A phenylalanine, exposed on a helix among lysine and arginine side chains, marked this site on a BlaI/MecI/CopY family transcriptional regulator from Butyrivibrio. The binder was a helical miniprotein of 63 residues. All structures were computer models, and every effect on binding was predicted from them, not measured.

Target sequence: MKSYSLNTREKTIMELLWSSDTGLTSIEMLNKLDDADWNKLNIFRTINSLIDKDLIKVSGFEQYNTQYARRFTYSITQEEYAARLLEAGGLTFRSLGNIAMAMIKNDGDEDEDSREELIESLQEIIDNLKKESSEKNKQER

Starting binder: MTREEIRELAKEAFEEYIKNGMNMKKYWRLQKRIVKENGFTEEEELLLMEFAEQFVSEYMASQ

Backbone model:
Amino acid sequence: MKSYSLNTREKTIMELLWSSDTGLTSIEMLNKLDDADWNKLNIFRTINSLIDKDLIKVSGFEQYNTQYARRFTYSITQEEYAARLLEAGGLTFRSLGNIAMAMIKNDGDEDEDSREELIESLQEIIDNLKKESSEKNKQER
Amino acid sequence: MTREEIRELAKEAFEEYIKNGMNMKKYWRLQKRIVKENGFTEEEELLLMEFAEQFVSEYMASQ
């Protein structure tokens, strides 16, 4: 669990990157945060801490003026990160349906639209697992 | 520590980074070690990181 624990600044940067389609440079992150609590030094420190945890990576370079800036993006999705936290806490893929139902109940509001979306999502997972199983059998040699 | 002295430390760290196969985790850990061993102020730490970025930028431009 220690290698996946995020402090407040790390969580903020991860959430920013998870909401970005293309990744961000450090200056773009600083501009989007628009918060007196952020400066260039703590952005660098936070980025480098996340690199050390294998949660972000350099995805490219952006040229502006006479310099190149590194562009960063996530190495794992937000869902993958959540799954790692659950597994570290002792929950497994077999708990998936129970976790989804608990999240619905925890919201304090169950409606038919949310239940239908859950059912559709679960059906897609089932279909994909069946397709993967069939593909593995065909590739067996 | 002077700006030029910090630049030289950043250059040595960059050369080690290249030698290690451009491993970003090792590069960050090396920078962190330099900051700790030399007792850098926040201004000195920022300057080290800015030099590190400049060396990466110059290397990429030369490829």

At the outset, the binder's third helix ran from the target's K40, L41, F44 and R45 to its strand residues F61, Y68 and R70. The second helix faced target N48, I51, D52 and D54. Mutations below always refer to the binder.

The first step, E42->G + E45->R + L46->Q, was predicted to leave the binder far less able to bind, and no reliable complex emerged. Both glutamates had formed salt bridges with target R45, while L46 had rested against target K40, L41 and F44. Losing the acids, facing arginine with arginine and making a greasy contact polar could each have contributed. The starting design remained the current lead.

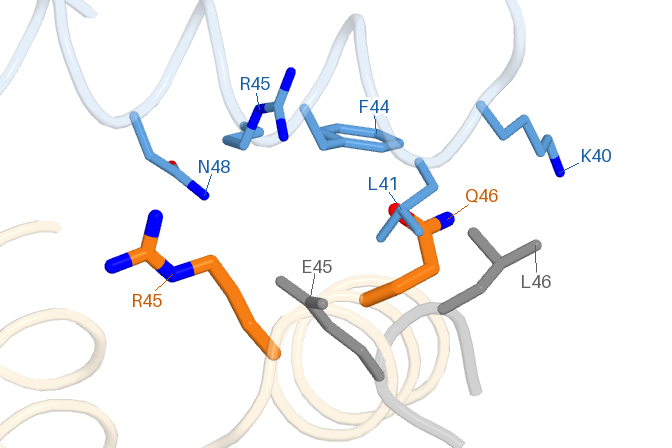
L46->Q and E45->R beside target K40, L41, F44, R45 and N48, with old side chains gray, new ones orange and target residues blue. The close-ups each come from a single predicted structure, whose polar contacts are dashed; the description keeps to bonds found in a majority of the models.

Introduced together, E42->D + V56->E improved the predicted affinity and were carried forward. The shorter D42 kept its contacts with target L41 and R45. V56 had only grazed target F61, whereas E56 formed a salt bridge with target R70. Binder E53 switched from R70 to target K40, and binder M60 took over from A61 against target Y68. Having an acid for each basic residue plausibly helped, though neither mutation was tested alone.

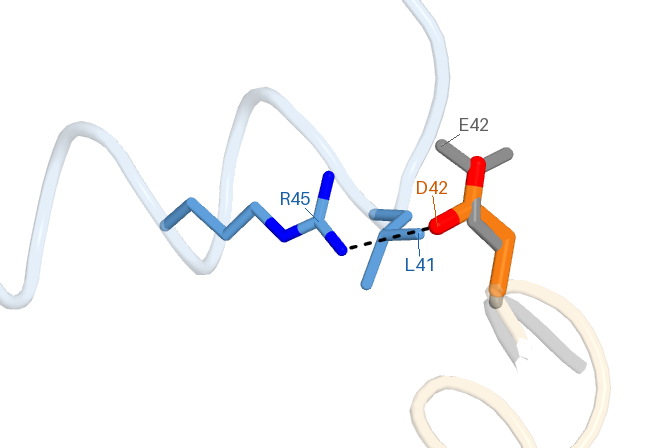
E42->D beside target L41 and R45.

With E45->I + A61->V included, the binder was expected to fall far behind the current lead. It could not be placed dependably on the target. Isoleucine might have preserved E45's contact with target L41, but not its salt bridge to R45. The valine added bulk where alanine had just brushed target Y68.

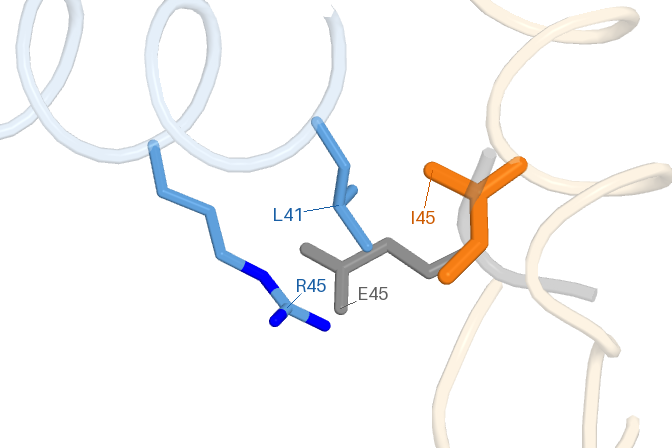
E45->I beside target L41 and R45.

The L30->D + E56->R + A61->R variant was also judged a much weaker binder in the model, with no settled binding position. L30 had made no lasting target contact, and A61 very little. E56, however, had paired with target R70, so reversing its charge probably turned attraction into repulsion.

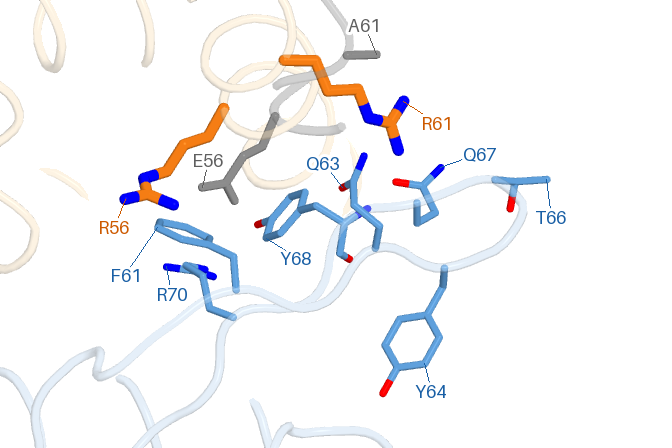
E56->R and A61->R near target F61, Q67, Y68 and R70.

E45->Y + E53->Y + M60->E severely compromised the computed affinity, and the binding geometry became uncertain. The tyrosines replaced the acidic partners of target R45 and K40. The new glutamate put a charge where methionine had lain against target F61 and Y68, rings likely to prefer a nonpolar neighbour.

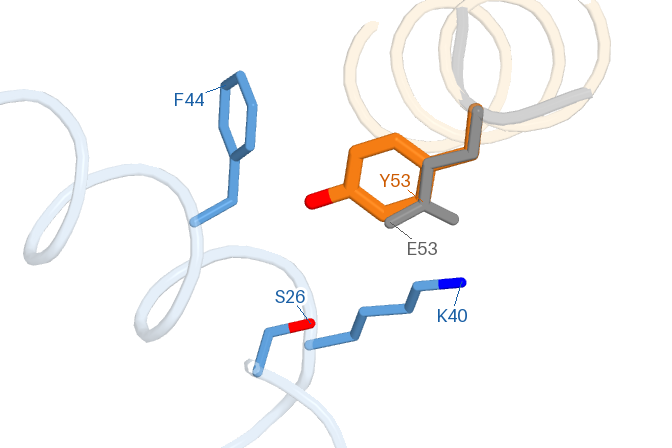
E53->Y, overlaid on the earlier design's pose, near target S26, K40 and F44.

Carrying Q31->Y + D42->E + Q54->D, the binder was predicted to outbind the current lead, and replaced it. Q31 had scarcely reached target N48, but Y31 settled against target F44. The restored E42 kept the salt bridge to target R45 while easing away from L41, and binder position 54 stayed off the interface. Binder W28 gained contact with R45, and M49 replaced L46 against target K40. Covering the exposed F44 with another ring was an attractive explanation, although this step did not isolate it.

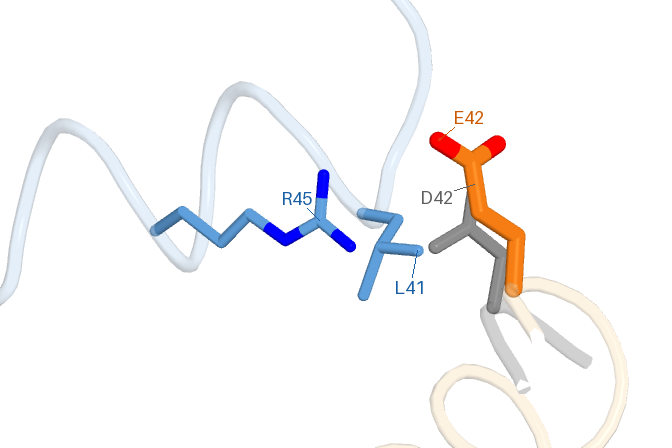
D42->E beside target L41 and R45.

The next variant, E45->K + L46->G + M49->F, came out far less able to bind in the prediction, which gave no trustworthy complex. Lysine set a positive charge where E45 had paired with target R45. L46 by then only skimmed target L41, but glycine could have weakened the helix. A rigid ring may also have fitted poorly where flexible M49 had nestled among target K40, L41 and F44.

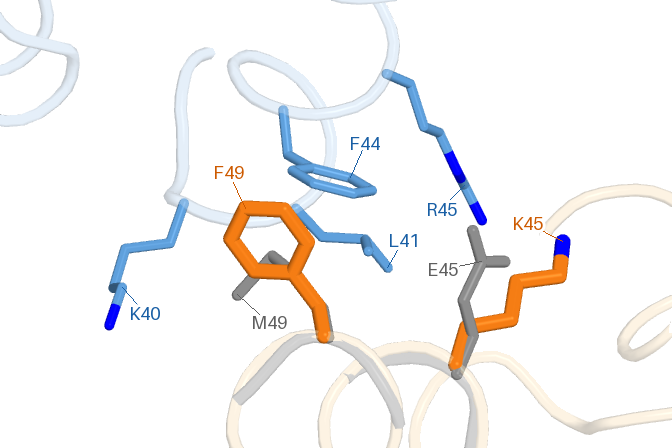
M49->F and E45->K, overlaid on the earlier design's pose, near target K40, L41, F44 and R45.

M24->D + L30->D + F40->L raised the modelled affinity, and this design became the current lead. M24 had touched target I51, V58 and R70; aspartate traded that nonpolar contact for a salt bridge to R70. Binder positions 30 and 40 had no persistent target contact before or after, so the new charge pair was the most visible explanation, if unproven. The tolerance of L30->D here also pointed to the two arginines in its earlier combination as the likelier trouble.

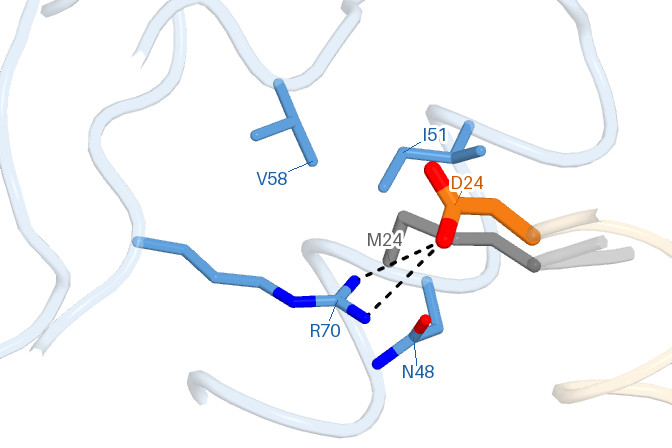
M24->D among target N48, I51, V58 and R70.

With E16->K + E43->D, the binder was expected to track the current lead closely. Neither position engaged the target in either form, consistent with even a charge reversal mattering little there. The pair was not kept.

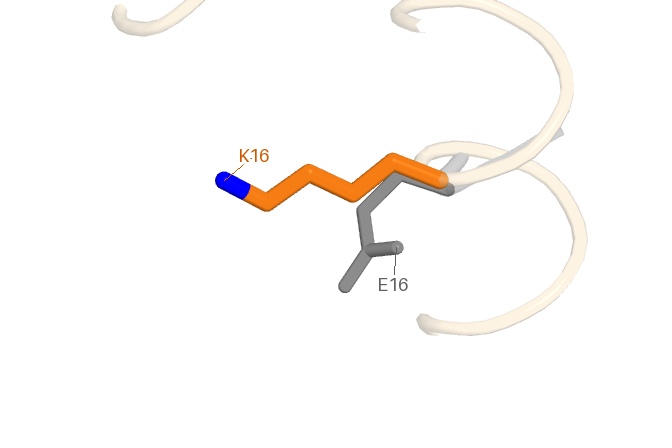
E16->K, with no target residue close enough to draw.

The M22->G + T41->D + A52->L variant was predicted to bind less well and was dropped. All three positions, two in loops and one in the third helix, stayed clear of the target. Elsewhere, binder E56 lost its contact with target F61, and binder Y27 met target R70. Any effect was presumably indirect, and the contacts did not establish a cause.

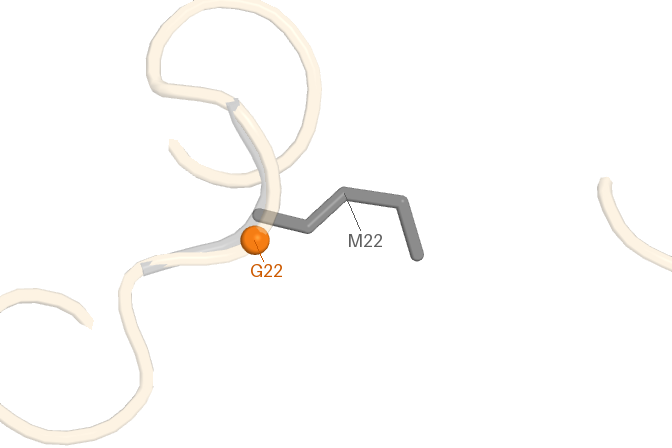
M22->G, with no target residue near enough to show.

Introducing E16->K + Y27->L lowered the predicted affinity. K16 remained away from the target, and L27 lightly touched target R70, where the tyrosine had made no stable contact. Binder M49 lost target L41 as binder E42 regained it. Since E16->K had appeared in a neutral variant, suspicion fell on Y27->L, and the current lead stood.

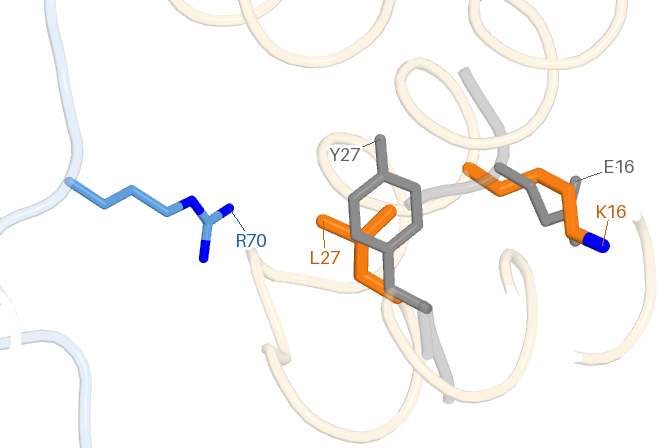
Y27->L and E16->K, with target R70.

E16->K + Y27->L + T41->D, by the model's estimate, kept pace with the current lead without displacing it. L27 again grazed target R70 and E42 again met target L41, but this time M49 also held on to L41. The only difference from the previous variant was the loop mutation T41->D. It seemed to offset the loss indirectly, since it made no target contact itself.

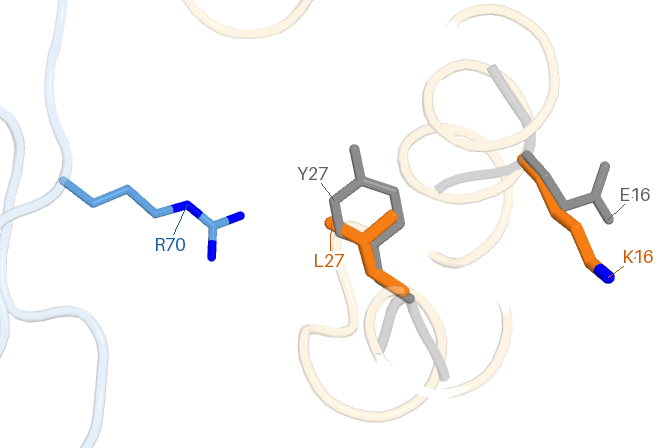
Y27->L and E16->K from the variant that included T41->D, with target R70.

The E45->M + M60->L + A61->V variant was computed to be much less able to bind, and lacked a credible bound arrangement. Methionine offered no charge for target R45, while branched side chains at binder positions 60 and 61 may have fitted badly around target F61 and Y68. Every replacement of E45, whether basic, aliphatic or aromatic, had now accompanied a large predicted loss, though always alongside other mutations.

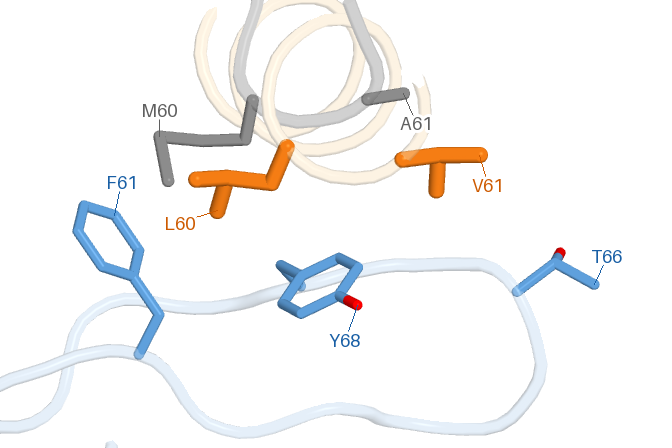
M60->L and A61->V near target F61, T66 and Y68.

M22->G + T41->D + E43->D conserved the predicted affinity and were not adopted. None of these residues engaged the target, and the only new contact was binder E42 against target L41. The same loop mutations had fared worse with A52->L, suggesting that the larger leucine had been the liability, perhaps by disturbing the binder's own core.

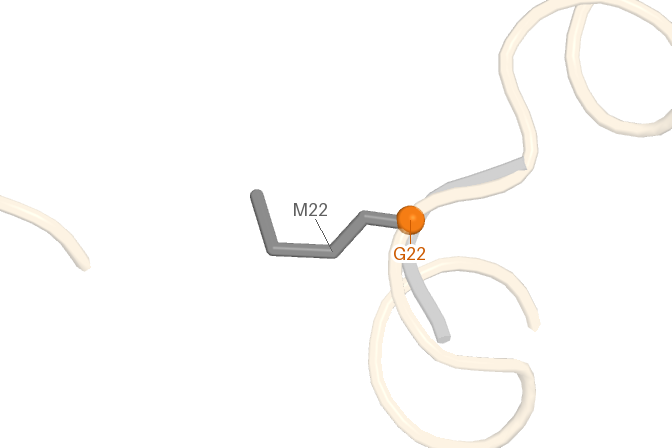
M22->G from the variant that included E43->D, with no target residue within drawing range.

With D24->F + Y27->R + E50->Q, the binder was expected to underperform the current lead. F24 reached target N48 and I51 but gave up the salt bridge to R70, and R27 brought a like charge close to that same arginine. Q50 lost the glutamate's faint contact with target K40. Binder W28 and E56 also slipped off target F44 and F61, respectively. The new nonpolar contact apparently could not make up for these changes, and the set was discarded.

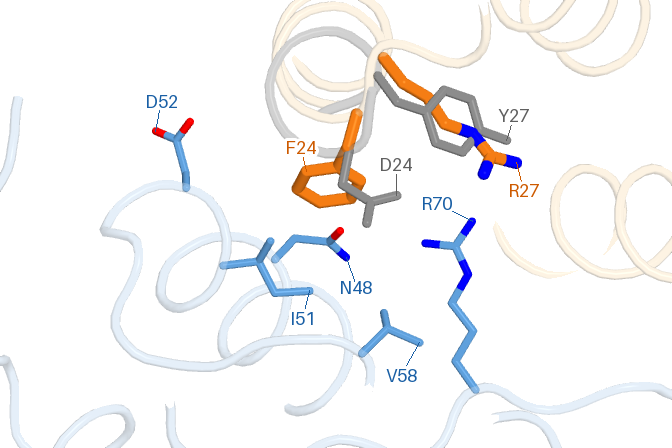
D24->F and Y27->R near target N48, I51, D52, V58 and R70.

The Y31->L + E42->T variant was predicted to be a weaker binder and was not retained. Leucine did not reach target F44 as the tyrosine had, and threonine touched target L41 but lost the salt bridge to R45. Binder W28 parted from target R45 and D52, and M49 from L41. New contacts with target I51, V58 and R70 evidently did not compensate, though the two mutations' effects could not be separated.

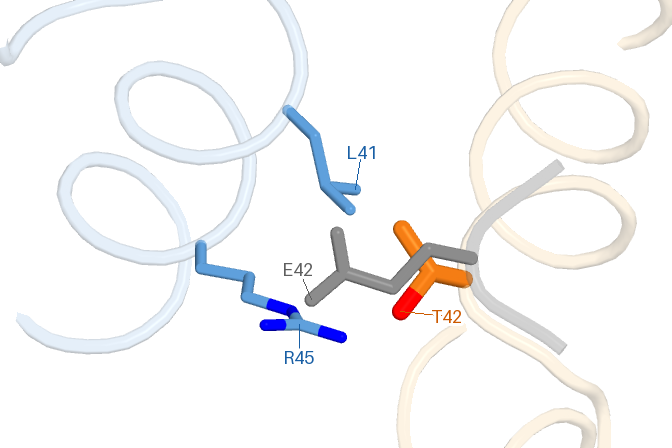
E42->T beside target L41 and R45.

The best design overall was the one reached with M24->D + L30->D + F40->L, which also carried Q31->Y, Q54->D and V56->E, with position 42 back at glutamate. Its interface was modelled with confidence, and it was predicted to bind far better than the start.

Final binder: MTREEIRELAKEAFEEYIKNGMNDKKYWRDYKRIVKENGLTEEEELLLMEFAEDFESEYMASQ

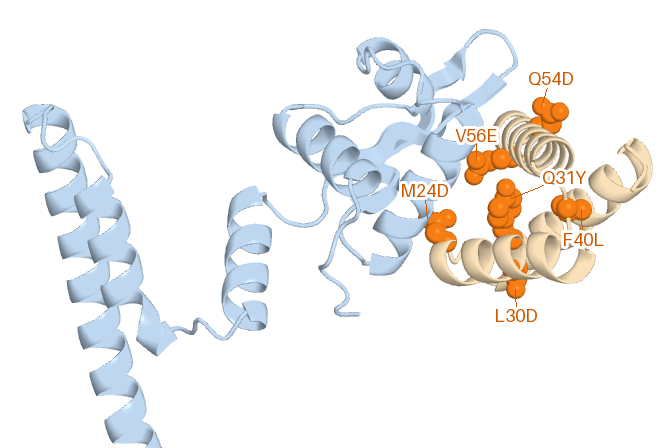
The whole final complex, with the target pale blue, the binder pale orange and side chains that differ from the start as orange spheres.

The predictions favored a binder that met this target's basic residues with acids: E42 and E45 for target R45, E53 for target K40, and D24 and E56 for target R70. Between these they favored broad nonpolar cover, with binder W28, Y31 and M49 around target F44, and a methionine at binder position 60 against target F61 and Y68. Polar contacts completed the favored design, with binder K25 pairing with target D54, Y17 hydrogen bonding to target R70, and S57 to target Q67 and the Y68 backbone.

Although most mutations were tested only in groups, the predictions argued against replacing binder E45, removing the acid at position 42, or placing positive charge near target R45 or R70. Variants that enlarged binder A52 or A61, or replaced M49, M60 or Y31, were also disfavored.